# Greasy Pocket, Charged Rim: Questions Put to a Nanobody

What chemical problem does this site pose? The target is a putative quinol monooxygenase from an unclassified Pseudomonas, and the sequence shown may be one domain of it. The binder is a nanobody, a single antibody domain that makes most of its contacts through three loops, CDR1 to CDR3.

No binding was measured here: structures and outcomes alike are the output of a structure prediction model.

Target sequence: MSNAVHLLATLHAHPGHGPTLEAALRQLVPASRAEAGCLQYELHQDRDTPERFYMLEIWRSAAALEHHRQTEHFLRFGREHGHLLANFKLTYHTPLA

Starting nanobody sequence: QVQLVESGGGSVQAGGSLRLSCAASGSIDSLYAIGWYRQAPGKQRELVAAIKPFNNTEYADFVKGRFTISRDNAKNTVYLQMNSLKPEDTAVYYCKAVRSDPDDPSKKYDYWGQGTQVTVSS

The predicted pose of the binder on its target:
């Protein structure tokens, strides 16, 4: 049985702030991927709604995910760019195939 | 729907400490915000502290480093550690959660707990 945590983060920028949020999220990707507990960290943009982004994440364990949330790169994103977010949702899911 | 239950209130002497807890009925890490407000008699309800996405914390100016908000995602619980309490901190403390609408970024939904009384005597 896998202990891996699969989640989808949905992030929506305030109107007109999509490019700024994208740039900030792009900076977050390599730092997050460098964490030992990170199995996947992929940034996607919605095809129809340019201000909406998705982060497809797989973490080795719940503890690895909690470690991620305490990293400087995660906390710095919140401080410097959290104001760009009009909407935020996490969806936990189970891989079926 | 998010149900919130506060606990940990009570009476304490000035200079003392209390730790408030707010247990949520569902996952707190997917909320847009979760935190604490307070209301003293005859005053408007005011923000004390909140956790926003990416662990971005916000504190009211009057907190001045005396209170710390934290959370335990496994227990779906948010805490307010209150140190160096003053009589002016006497109030009912409310937990508040904010959920985003996944389809409309302008819509947010507020959920409130019942409140817990904090009384600080001289």
């Amino acid at each position: 049985m896998s202990n891996a945590v699969h989640l989808l983060a949905t992030l929506h920028a305030h109107p007109g702030h999509g490019p700024t949020l994208e740039a900030a999220l792009r900076q977050l990707v390599p730092a997050s991927r460098a964490e030992a507990g990170c199995l996947q960290y992929e940034l996607h943009q919605d095809r129809d709604t340019p201000e909406r982004f998705y982060m497809l994440e797989i973490w080795r364990s719940a503890a690895a995910l909690e470690h991620h949330r305490q990293t400087e790169h995660f906390l710095r994103f919140g401080r410097e760019h959290g104001h760009l977010l009009a909407n935020f949702k996490l969806t936990y899911h189970t891989p079926l195939a | 729907q998010v149900q919130l239950v506060e606990s940990g209130g009570g009476s304490v002497q000035a200079g003392g400490s209390l730790r408030l807890s707010c247990a949520a009925s569902g996952s707190i890490d997917s909320l847009y915000a979760i935190g604490w407000y307070r209301q003293a008699p005859g005053k408007q309800r005011e923000l004390v502290a909140a956790i926003k996405p990416f662990n971005n914390t916000e504190y009211a100016d009057f907190v001045k480093g005396r209170f710390t908000i934290s959370r335990d995602n496994a227990k779906n619980t948010v805490y307010l550690q209150m140190n160096s309490l003053k009589p002016e901190d006497t109030a009912v403390y409310y937990c508040k959660a904010v959920r985003s609408d996944p389809d409309d970024p302008s819509k947010k939904y507020d959920y409130w707990g019942q409140g817990t009384q904090v009384t600080v005597s001289s």

Residues are numbered sequentially along each chain. The target's L11, F74, F77, L85 and F88 form a greasy patch that wants an oily partner. Around it lie charged residues, E66, R69 and K89, which want opposite charges. Beside it runs a strand, A86 to Y92, whose backbone can hydrogen-bond with a loop laid along it. A binder has to satisfy all three at once.

In the starting design, F54 in CDR2 sits on the greasy patch, D29 in CDR1 pairs with the target's R69, and CDR3 lies near the target's N87. Each step tries its edit on the working design, the best one so far, which changes only when an edit is predicted to improve it.

## D104->Q

D104 sits in CDR3, in a stretch rich in acidic residues. It comes near the target's N87 without making a firm contact. What's the likely effect of D104->Q, which removes a negative charge but keeps a polar side chain?

Result: Likely a gain in binding, so Q104 joins the working design. Q104 itself touches the target no more than D104 did. Elsewhere, Y32 now packs on the target's A86, and the backbone of P105 hydrogen-bonds to N87. These small shifts may help, but the contacts don't really explain the gain.

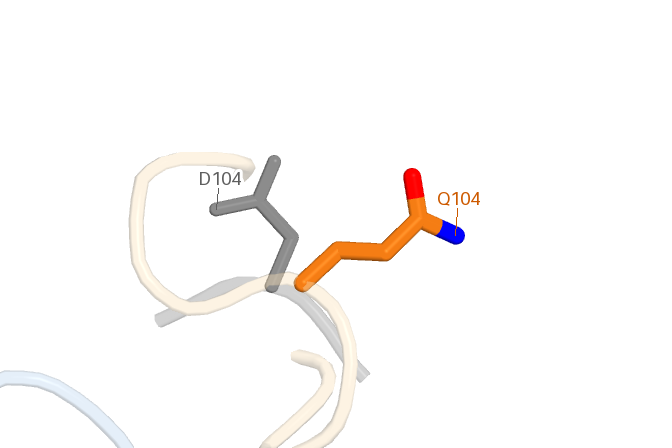
Close-up of D104->Q, old side chain gray and new one orange; no target residue (blue) is close enough to be drawn. Here and below, any dashes link polar atoms that lie close in one sampled model; the text goes by what most predictions agree on, which may be fewer bonds.

## S100->G with S106->D

Both positions are in CDR3. The side chain of S100 hydrogen-bonds to the target's N87 and to the backbone of F88, while S106 has no steady contact. How's binding affected by trading S100 for glycine and S106 for aspartate?

Result: Positively, by prediction, and both edits are carried forward. The serine's hydrogen bonds are gone, and D106 only comes near N87. In return, the backbones of P102 and D103 now bond to the target's H12 and R52, and R99 packs on K89. Perhaps the smaller glycine lets the loop settle closer, though the two edits can't be told apart.

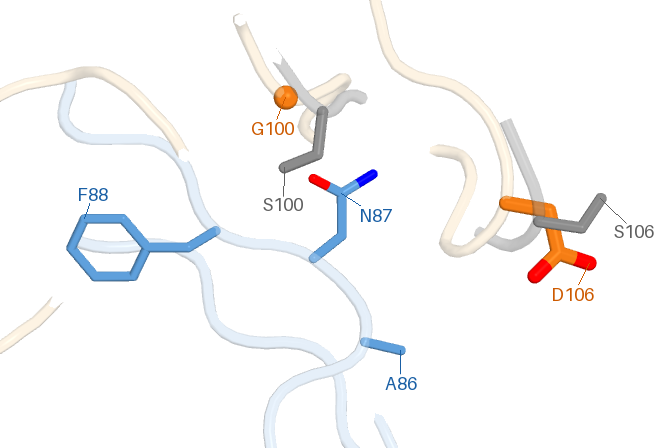
Close-up of S100->G and S106->D, with the target's A86, N87 and F88.

## P53->Q with F54->Y

These CDR2 neighbors cover the greasy patch. P53 packs on the target's L85 and F88; F54 reaches L11, L28, F74, F77, G78 and L85. Give me a call on P53->Q with F54->Y: keep, cut, or indifferent?

Result: Cut; binding is predicted to worsen, and the working design stands. Q53 holds the same two contacts as P53. Y54 gains F88 but loses L28 and G78. Both edits bring polar groups to an oily surface, which is a likely reason, but the step doesn't say which one costs more.

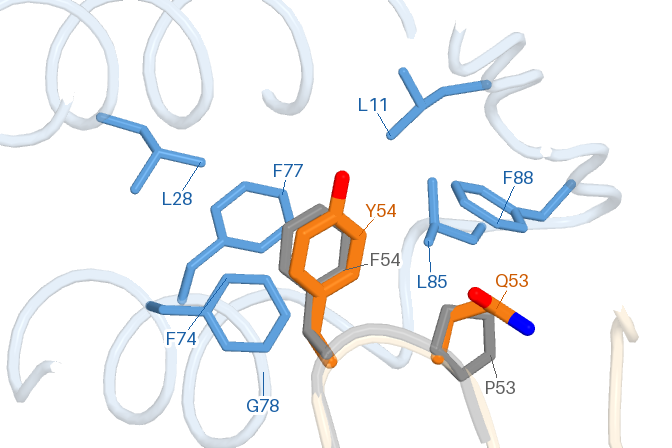
Close-up of P53->Q and F54->Y, with the target's L11, L28, F74, F77, G78, L85 and F88.

## N55->D

N55, also in CDR2, packs on the target's L75, and its side chain hydrogen-bonds to the backbone of R69. Estimate whether N55->D, a swap of nearly equal size that adds a negative charge, improves, impairs, or maintains binding.

Result: Likely maintains, so N55 stays in the working design. D55 still packs on L75 but loses the bond to the backbone of R69. That bond is apparently worth little here, or something else makes up for it.

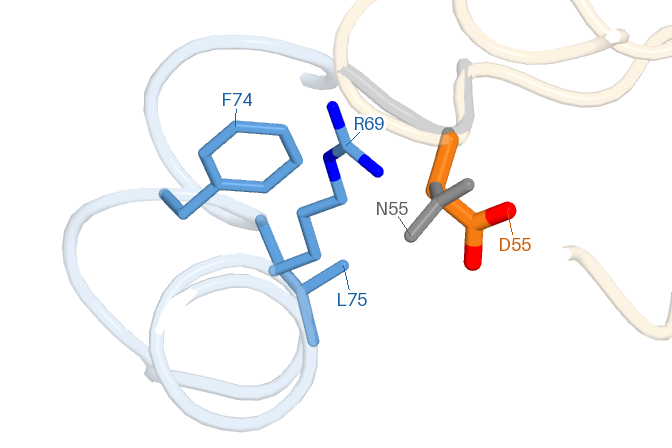
Close-up of N55->D, with the target's R69, F74 and L75.

## G100->S with K107->V

This step returns serine to position 100, while D106 stays. It also changes K107, whose backbone hydrogen-bonds to the target's N87. G100 itself only comes near N87, F88 and K89. Explain what G100->S with K107->V does to the binding of the binder.

Result: It impairs binding, the model predicts, and neither edit is kept. S100 recovers its hydrogen bonds to N87 and the backbone of F88. But V107 has no steady contact, and the loop loses its backbone bonds to the target's H12 and R52. The two regained bonds seem not to repay those losses, whichever edit causes them.

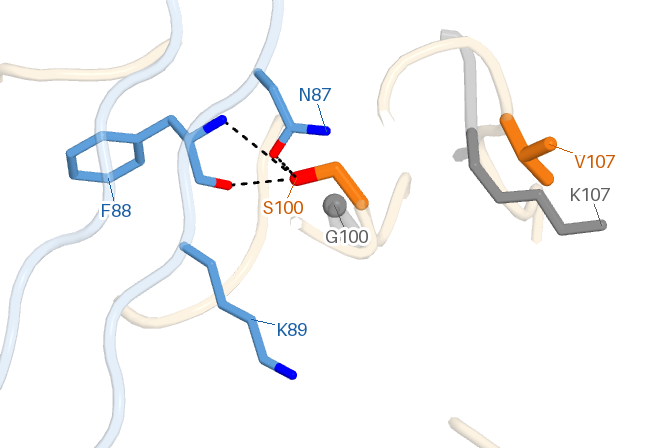
Close-up of G100->S and K107->V, with the target's N87, F88 and K89.

## D29->I with P105->G

D29 in CDR1 forms a salt bridge with the target's R69, hydrogen-bonds to Y92 and packs on both. P105 in CDR3 packs on the target's H12, and its backbone bonds to N87. What's the likely effect of D29->I with P105->G?

Result: Likely a large loss in binding, and the working design is unchanged. The model can't place either new residue with confidence, so there are no new contacts to read. Isoleucine has no charge to offer R69, which is a plausible cause, but the loss of P105 may matter too.

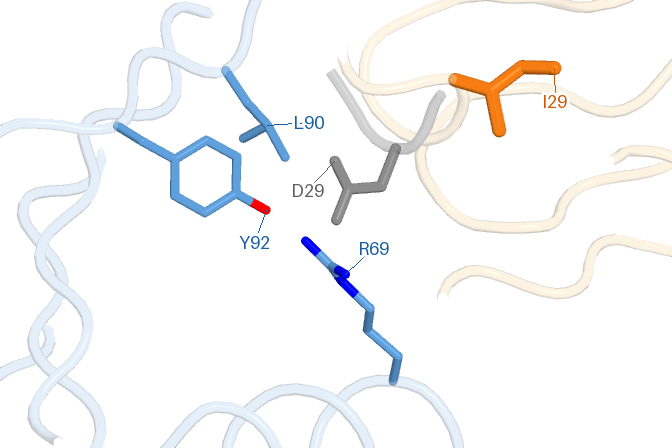
Close-up of D29->I laid onto the earlier design's pose, with the target's R69, L90 and Y92.

## F54->W with K107->R

F54 fills the greasy patch, and K107 meets the target's N87 through its backbone. How's binding affected by a larger aromatic at 54 and a different positive side chain at 107?

Result: Negatively, by prediction, so both edits are dropped. W54 keeps every contact of F54 and adds the target's F88, and R107 keeps the backbone bond. Elsewhere, D103 loses its salt bridge with the target's R52, and R99 no longer packs on K89. Tryptophan's extra bulk may disturb the fit even as it touches more, though K107->R is not ruled out.

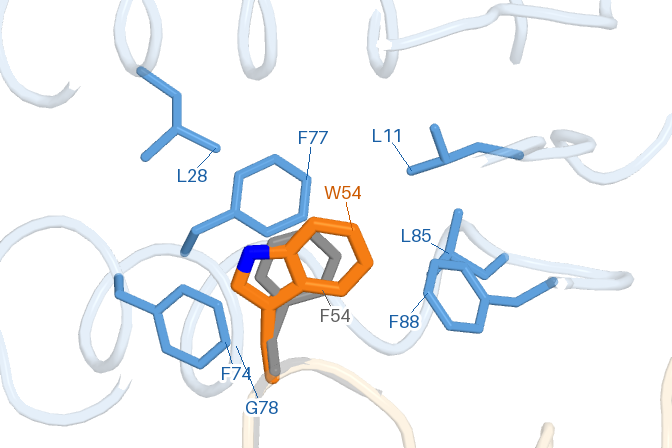
Close-up of F54->W, with the target's L11, L28, F74, F77, G78, L85 and F88.

## D29->T with F54->I

This step changes both the charged anchor in CDR1, which holds the target's R69 and Y92, and the aromatic one in CDR2, which sits on the greasy patch. Give me a call on D29->T with F54->I: keep, cut, or indifferent?

Result: Cut; binding is predicted to worsen by a wide margin. T29 packs only on Y92, with no salt bridge to R69. I54 reaches F88 but loses the target's L11, L28 and L85, and N55 loses its bond to the backbone of R69. A lost charge and a smaller, non-aromatic side chain both fit the result, and their shares can't be separated.

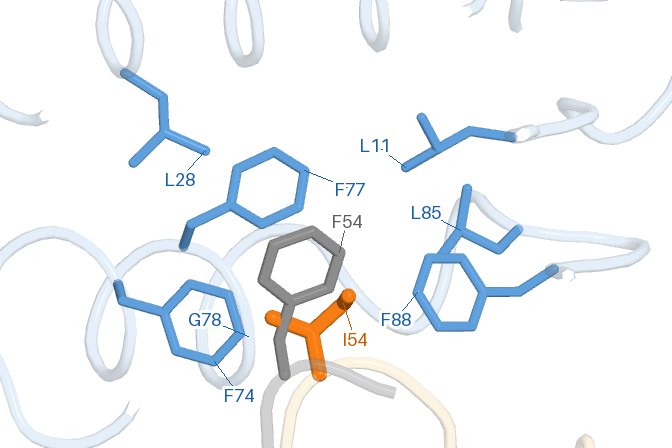
Close-up of F54->I, with the target's L11, L28, F74, F77, G78, L85 and F88.

## D29->E with F54->Y

The same two anchors change again, more gently: D29->E keeps the negative charge, and F54->Y keeps the aromatic ring. Estimate whether the pair improves, impairs, or maintains binding.

Result: Likely maintains, so the working design keeps D29 and F54. E29 still has its salt bridge with the target's R69 and its hydrogen bond to Y92. Y54 still packs on L11, F74, F77 and L85, and adds F88. Preserving both the charge and the ring is the likely reason that so little changes.

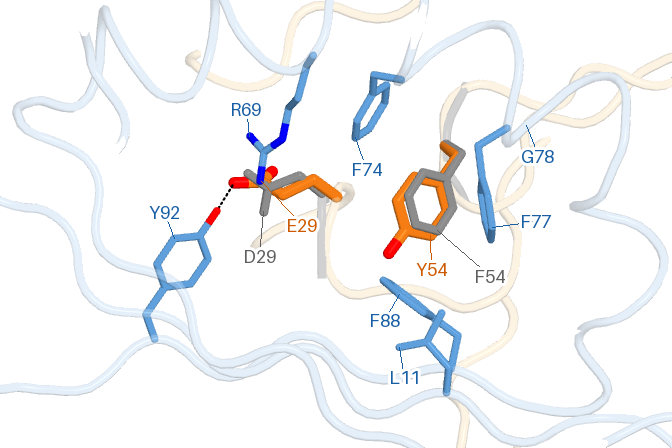
Close-up of D29->E and F54->Y, with the target's L11, R69, F74, F77, G78, F88 and Y92.

## D29->E

Here the glutamate is tried alone, with F54 in place. D29 pairs with the target's R69 and also holds Y92. Explain what D29->E does to the binding of the binder.

Result: It impairs binding, according to the model, and D29 stays. E29 reproduces all of D29's contacts with R69 and Y92; the only listed loss is R99 packing on the target's K89. The longer side chain may fit less well, but the contacts don't show it. Nor do they show why the same edit is tolerated alongside Y54.

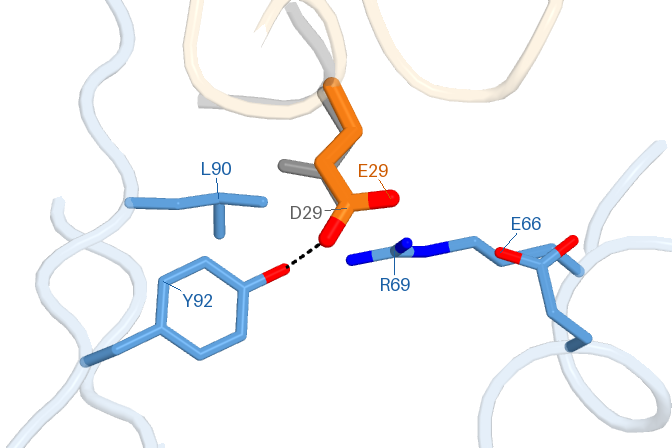
Close-up of D29->E, with the target's E66, R69, L90 and Y92.

## F54->L

Now F54 changes alone, to a side chain that is still oily but smaller and has no ring. F54 packs on the target's L11, L28, F74, F77, G78 and L85. What's the likely effect of F54->L?

Result: Likely a large loss in binding, so F54 remains. L54 touches F88 but gives up L11 and L28. Nearby, N55 loses its contacts with the target's R69 and L75, and N56 no longer packs on G78. With no other edit involved, the loss belongs to this swap; leucine is probably too small to fill the patch as phenylalanine does.

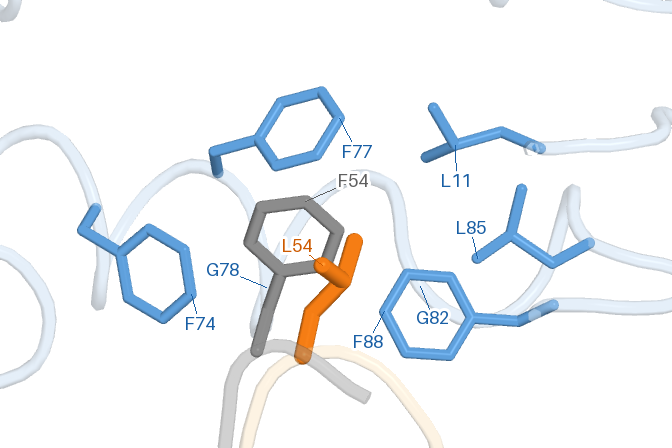
Close-up of F54->L, with the target's L11, F74, F77, G78, G82, L85 and F88.

## S30->D with R99->Q

S30 in CDR1 packs on the target's L90, and R99 in CDR3 packs on K89, a residue of like charge. How's binding affected by a negative charge at 30 and the loss of a positive one at 99?

Result: It isn't, really, by prediction, and neither edit is adopted. D30 keeps L90 and gains a salt bridge with K89, while Q99 only comes near K89. Meanwhile D103 loses its salt bridge with the target's R52. One charge pair gained for another lost may explain the balance.

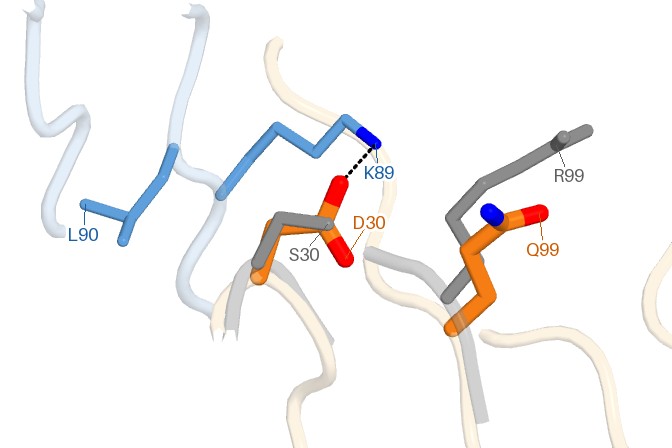
Close-up of S30->D and R99->Q, with the target's K89 and L90.

## S30->N

S30 is edited alone this time, to a larger polar side chain without charge. Its contact is packing on the target's L90. Give me a call on S30->N: keep, cut, or indifferent?

Result: Indifferent; binding is predicted to be flat, and S30 is retained. N30 packs on L90 just as S30 does. The side chain of N56 gains a bond to the backbone of the target's G78, while D103 loses its salt bridge with R52 and R99 its packing on K89. Position 30 seems to accept different polar side chains.

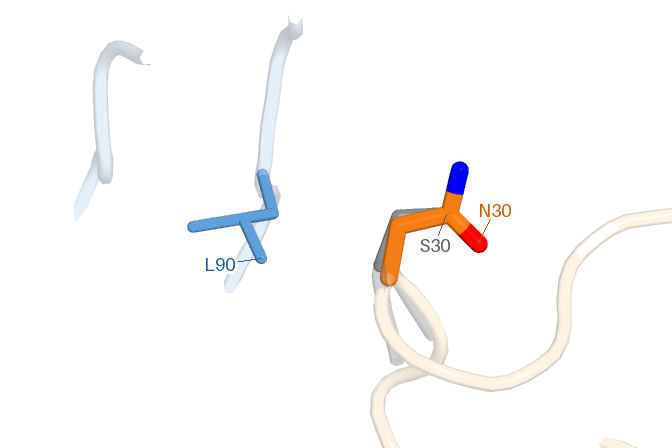
Close-up of S30->N, with the target's L90.

## G100->A

G100 comes near the target's N87, F88 and K89 without a firm contact. Alanine adds just one methyl group. Estimate whether G100->A improves, impairs, or maintains binding.

Result: Likely impairs, and severely, so G100 stays. A100 makes no firm contact either, but the damage appears elsewhere: Y32 loses its bond to the backbone of the target's L85, and S30 no longer packs on L90. Even a small side chain here may push the loop out of place.

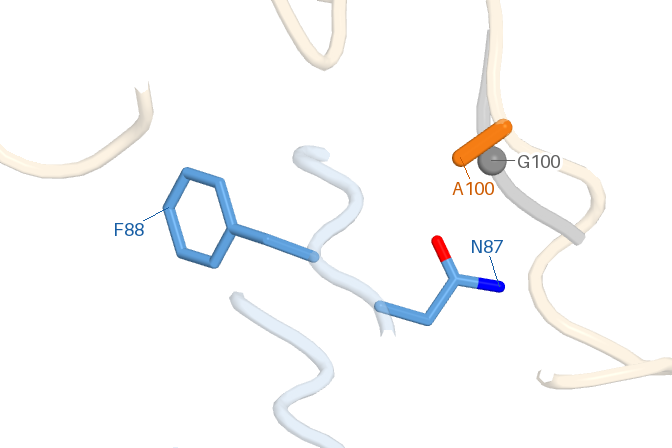
Close-up of G100->A, with the target's N87 and F88.

## Y32->R

Y32 in CDR1 packs on the target's N87 and F88, and its side chain hydrogen-bonds to the backbone of L85. Explain what Y32->R does to the binding of the binder.

Result: It strongly impairs binding, the model predicts, and Y32 is kept. R32 bonds to the backbone of A86 instead, but the packing on N87 and F88 is gone. K108 loses its own bond to the backbone of A86, and P53 its packing on L85. A charged, non-aromatic side chain is likely a poor substitute for tyrosine beside these oily residues.

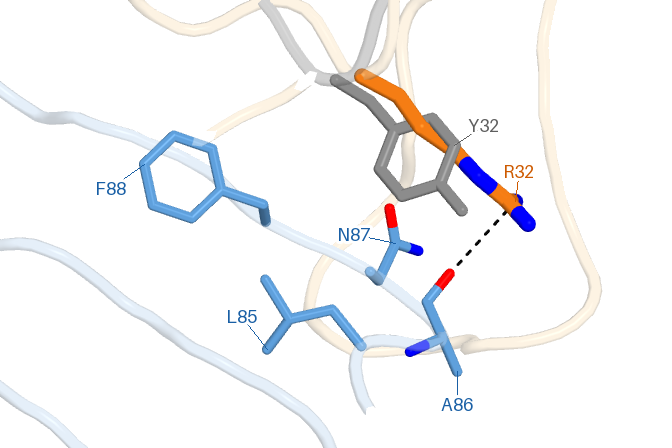
Close-up of Y32->R, with the target's L85, A86, N87 and F88.

## N56->R with P102->R

N56 in CDR2 packs on the target's G78. P102 in CDR3 packs on T10 and K89, and its backbone bonds to H12. What's the likely effect of putting arginine at both positions?

Result: Likely a gain in binding, and both arginines enter the working design. R56 now packs on G78, G82 and H83. R102 keeps the backbone bond to H12 and the packing on K89 but loses T10, and the backbone of D101 adds a bond to H12. The longer side chain at 56 plausibly covers more of the target, though the edits aren't tested apart.

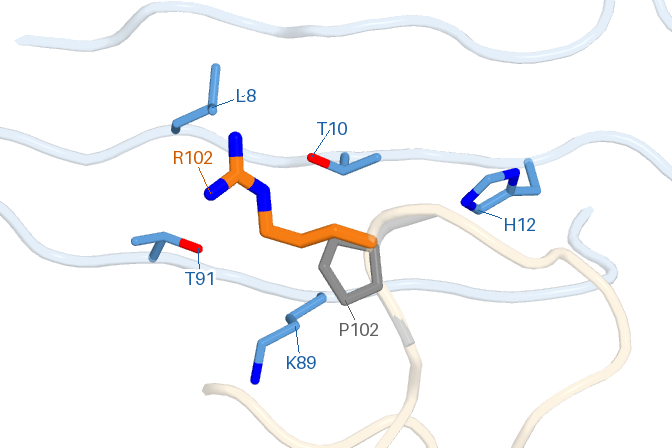
Close-up of P102->R, with the target's L8, T10, H12, K89 and T91.

## R102->L with Q104->R

R102 has just entered the design, with its backbone bonded to the target's H12 and its side chain on K89. Q104 now bonds to N87 through its backbone. How's binding affected by R102->L with Q104->R?

Result: Negatively, by prediction, so R102 and Q104 remain. L102 packs on T10 and K89, but the backbone bonds of 102 and 104 disappear, as do those from D101 to H12 and from D103 to R52. Losing so many polar contacts is the likely reason, with the blame unassigned between the two edits.

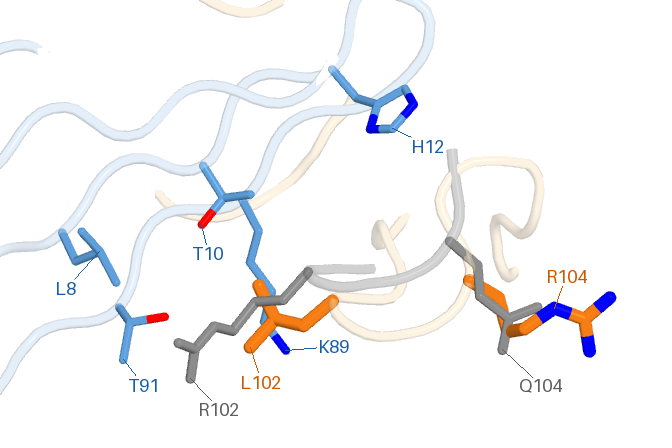
Close-up of R102->L and Q104->R, with the target's L8, T10, H12, K89 and T91.

## Which design comes out best?

The best is the working design as it now stands, carrying D104->Q, S100->G, S106->D, N56->R and P102->R. It is predicted to bind far better than the start, and its interface is modelled with confidence.

Final nanobody sequence: QVQLVESGGGSVQAGGSLRLSCAASGSIDSLYAIGWYRQAPGKQRELVAAIKPFNRTEYADFVKGRFTISRDNAKNTVYLQMNSLKPEDTAVYYCKAVRGDRDQPDKKYDYWGQGTQVTVSS

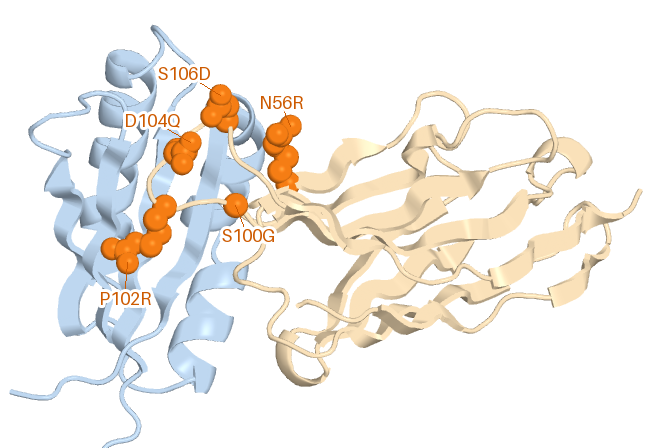
The whole final complex, target pale blue and binder pale orange, with the side chains that differ from the start as orange spheres.

## What does this target want from a binder?

The predictions favor a large, oily, aromatic side chain at 54, over the target's greasy patch. Phenylalanine does best. Leucine alone is very costly, and isoleucine and tryptophan also lose, though each arrives with another edit. Tyrosine is tolerated in one pairing and not in another.

At 29, they favor a short acid facing the target's R69. Glutamate alone is worse despite keeping the charge, and the uncharged replacements fall in steps that fail badly, again with partners. At 32, they favor tyrosine over arginine.

In CDR3, they favor glycine at 100, where alanine alone is very costly, and a loop whose backbone can bond to the target's H12, R52 and N87. Glutamine at 104 is better than aspartate. Arginines at 56 and 102 help as a pair, but their separate shares are unknown.

Some positions are forgiving: 30 accepts serine, asparagine and, beside R99->Q, aspartate, while 55 accepts asparagine or aspartate. The main things to avoid are shrinking the side chain at 54, losing the acid at 29 and adding bulk at 100. A new contact is not enough by itself: several edits gain one and are still predicted to bind worse.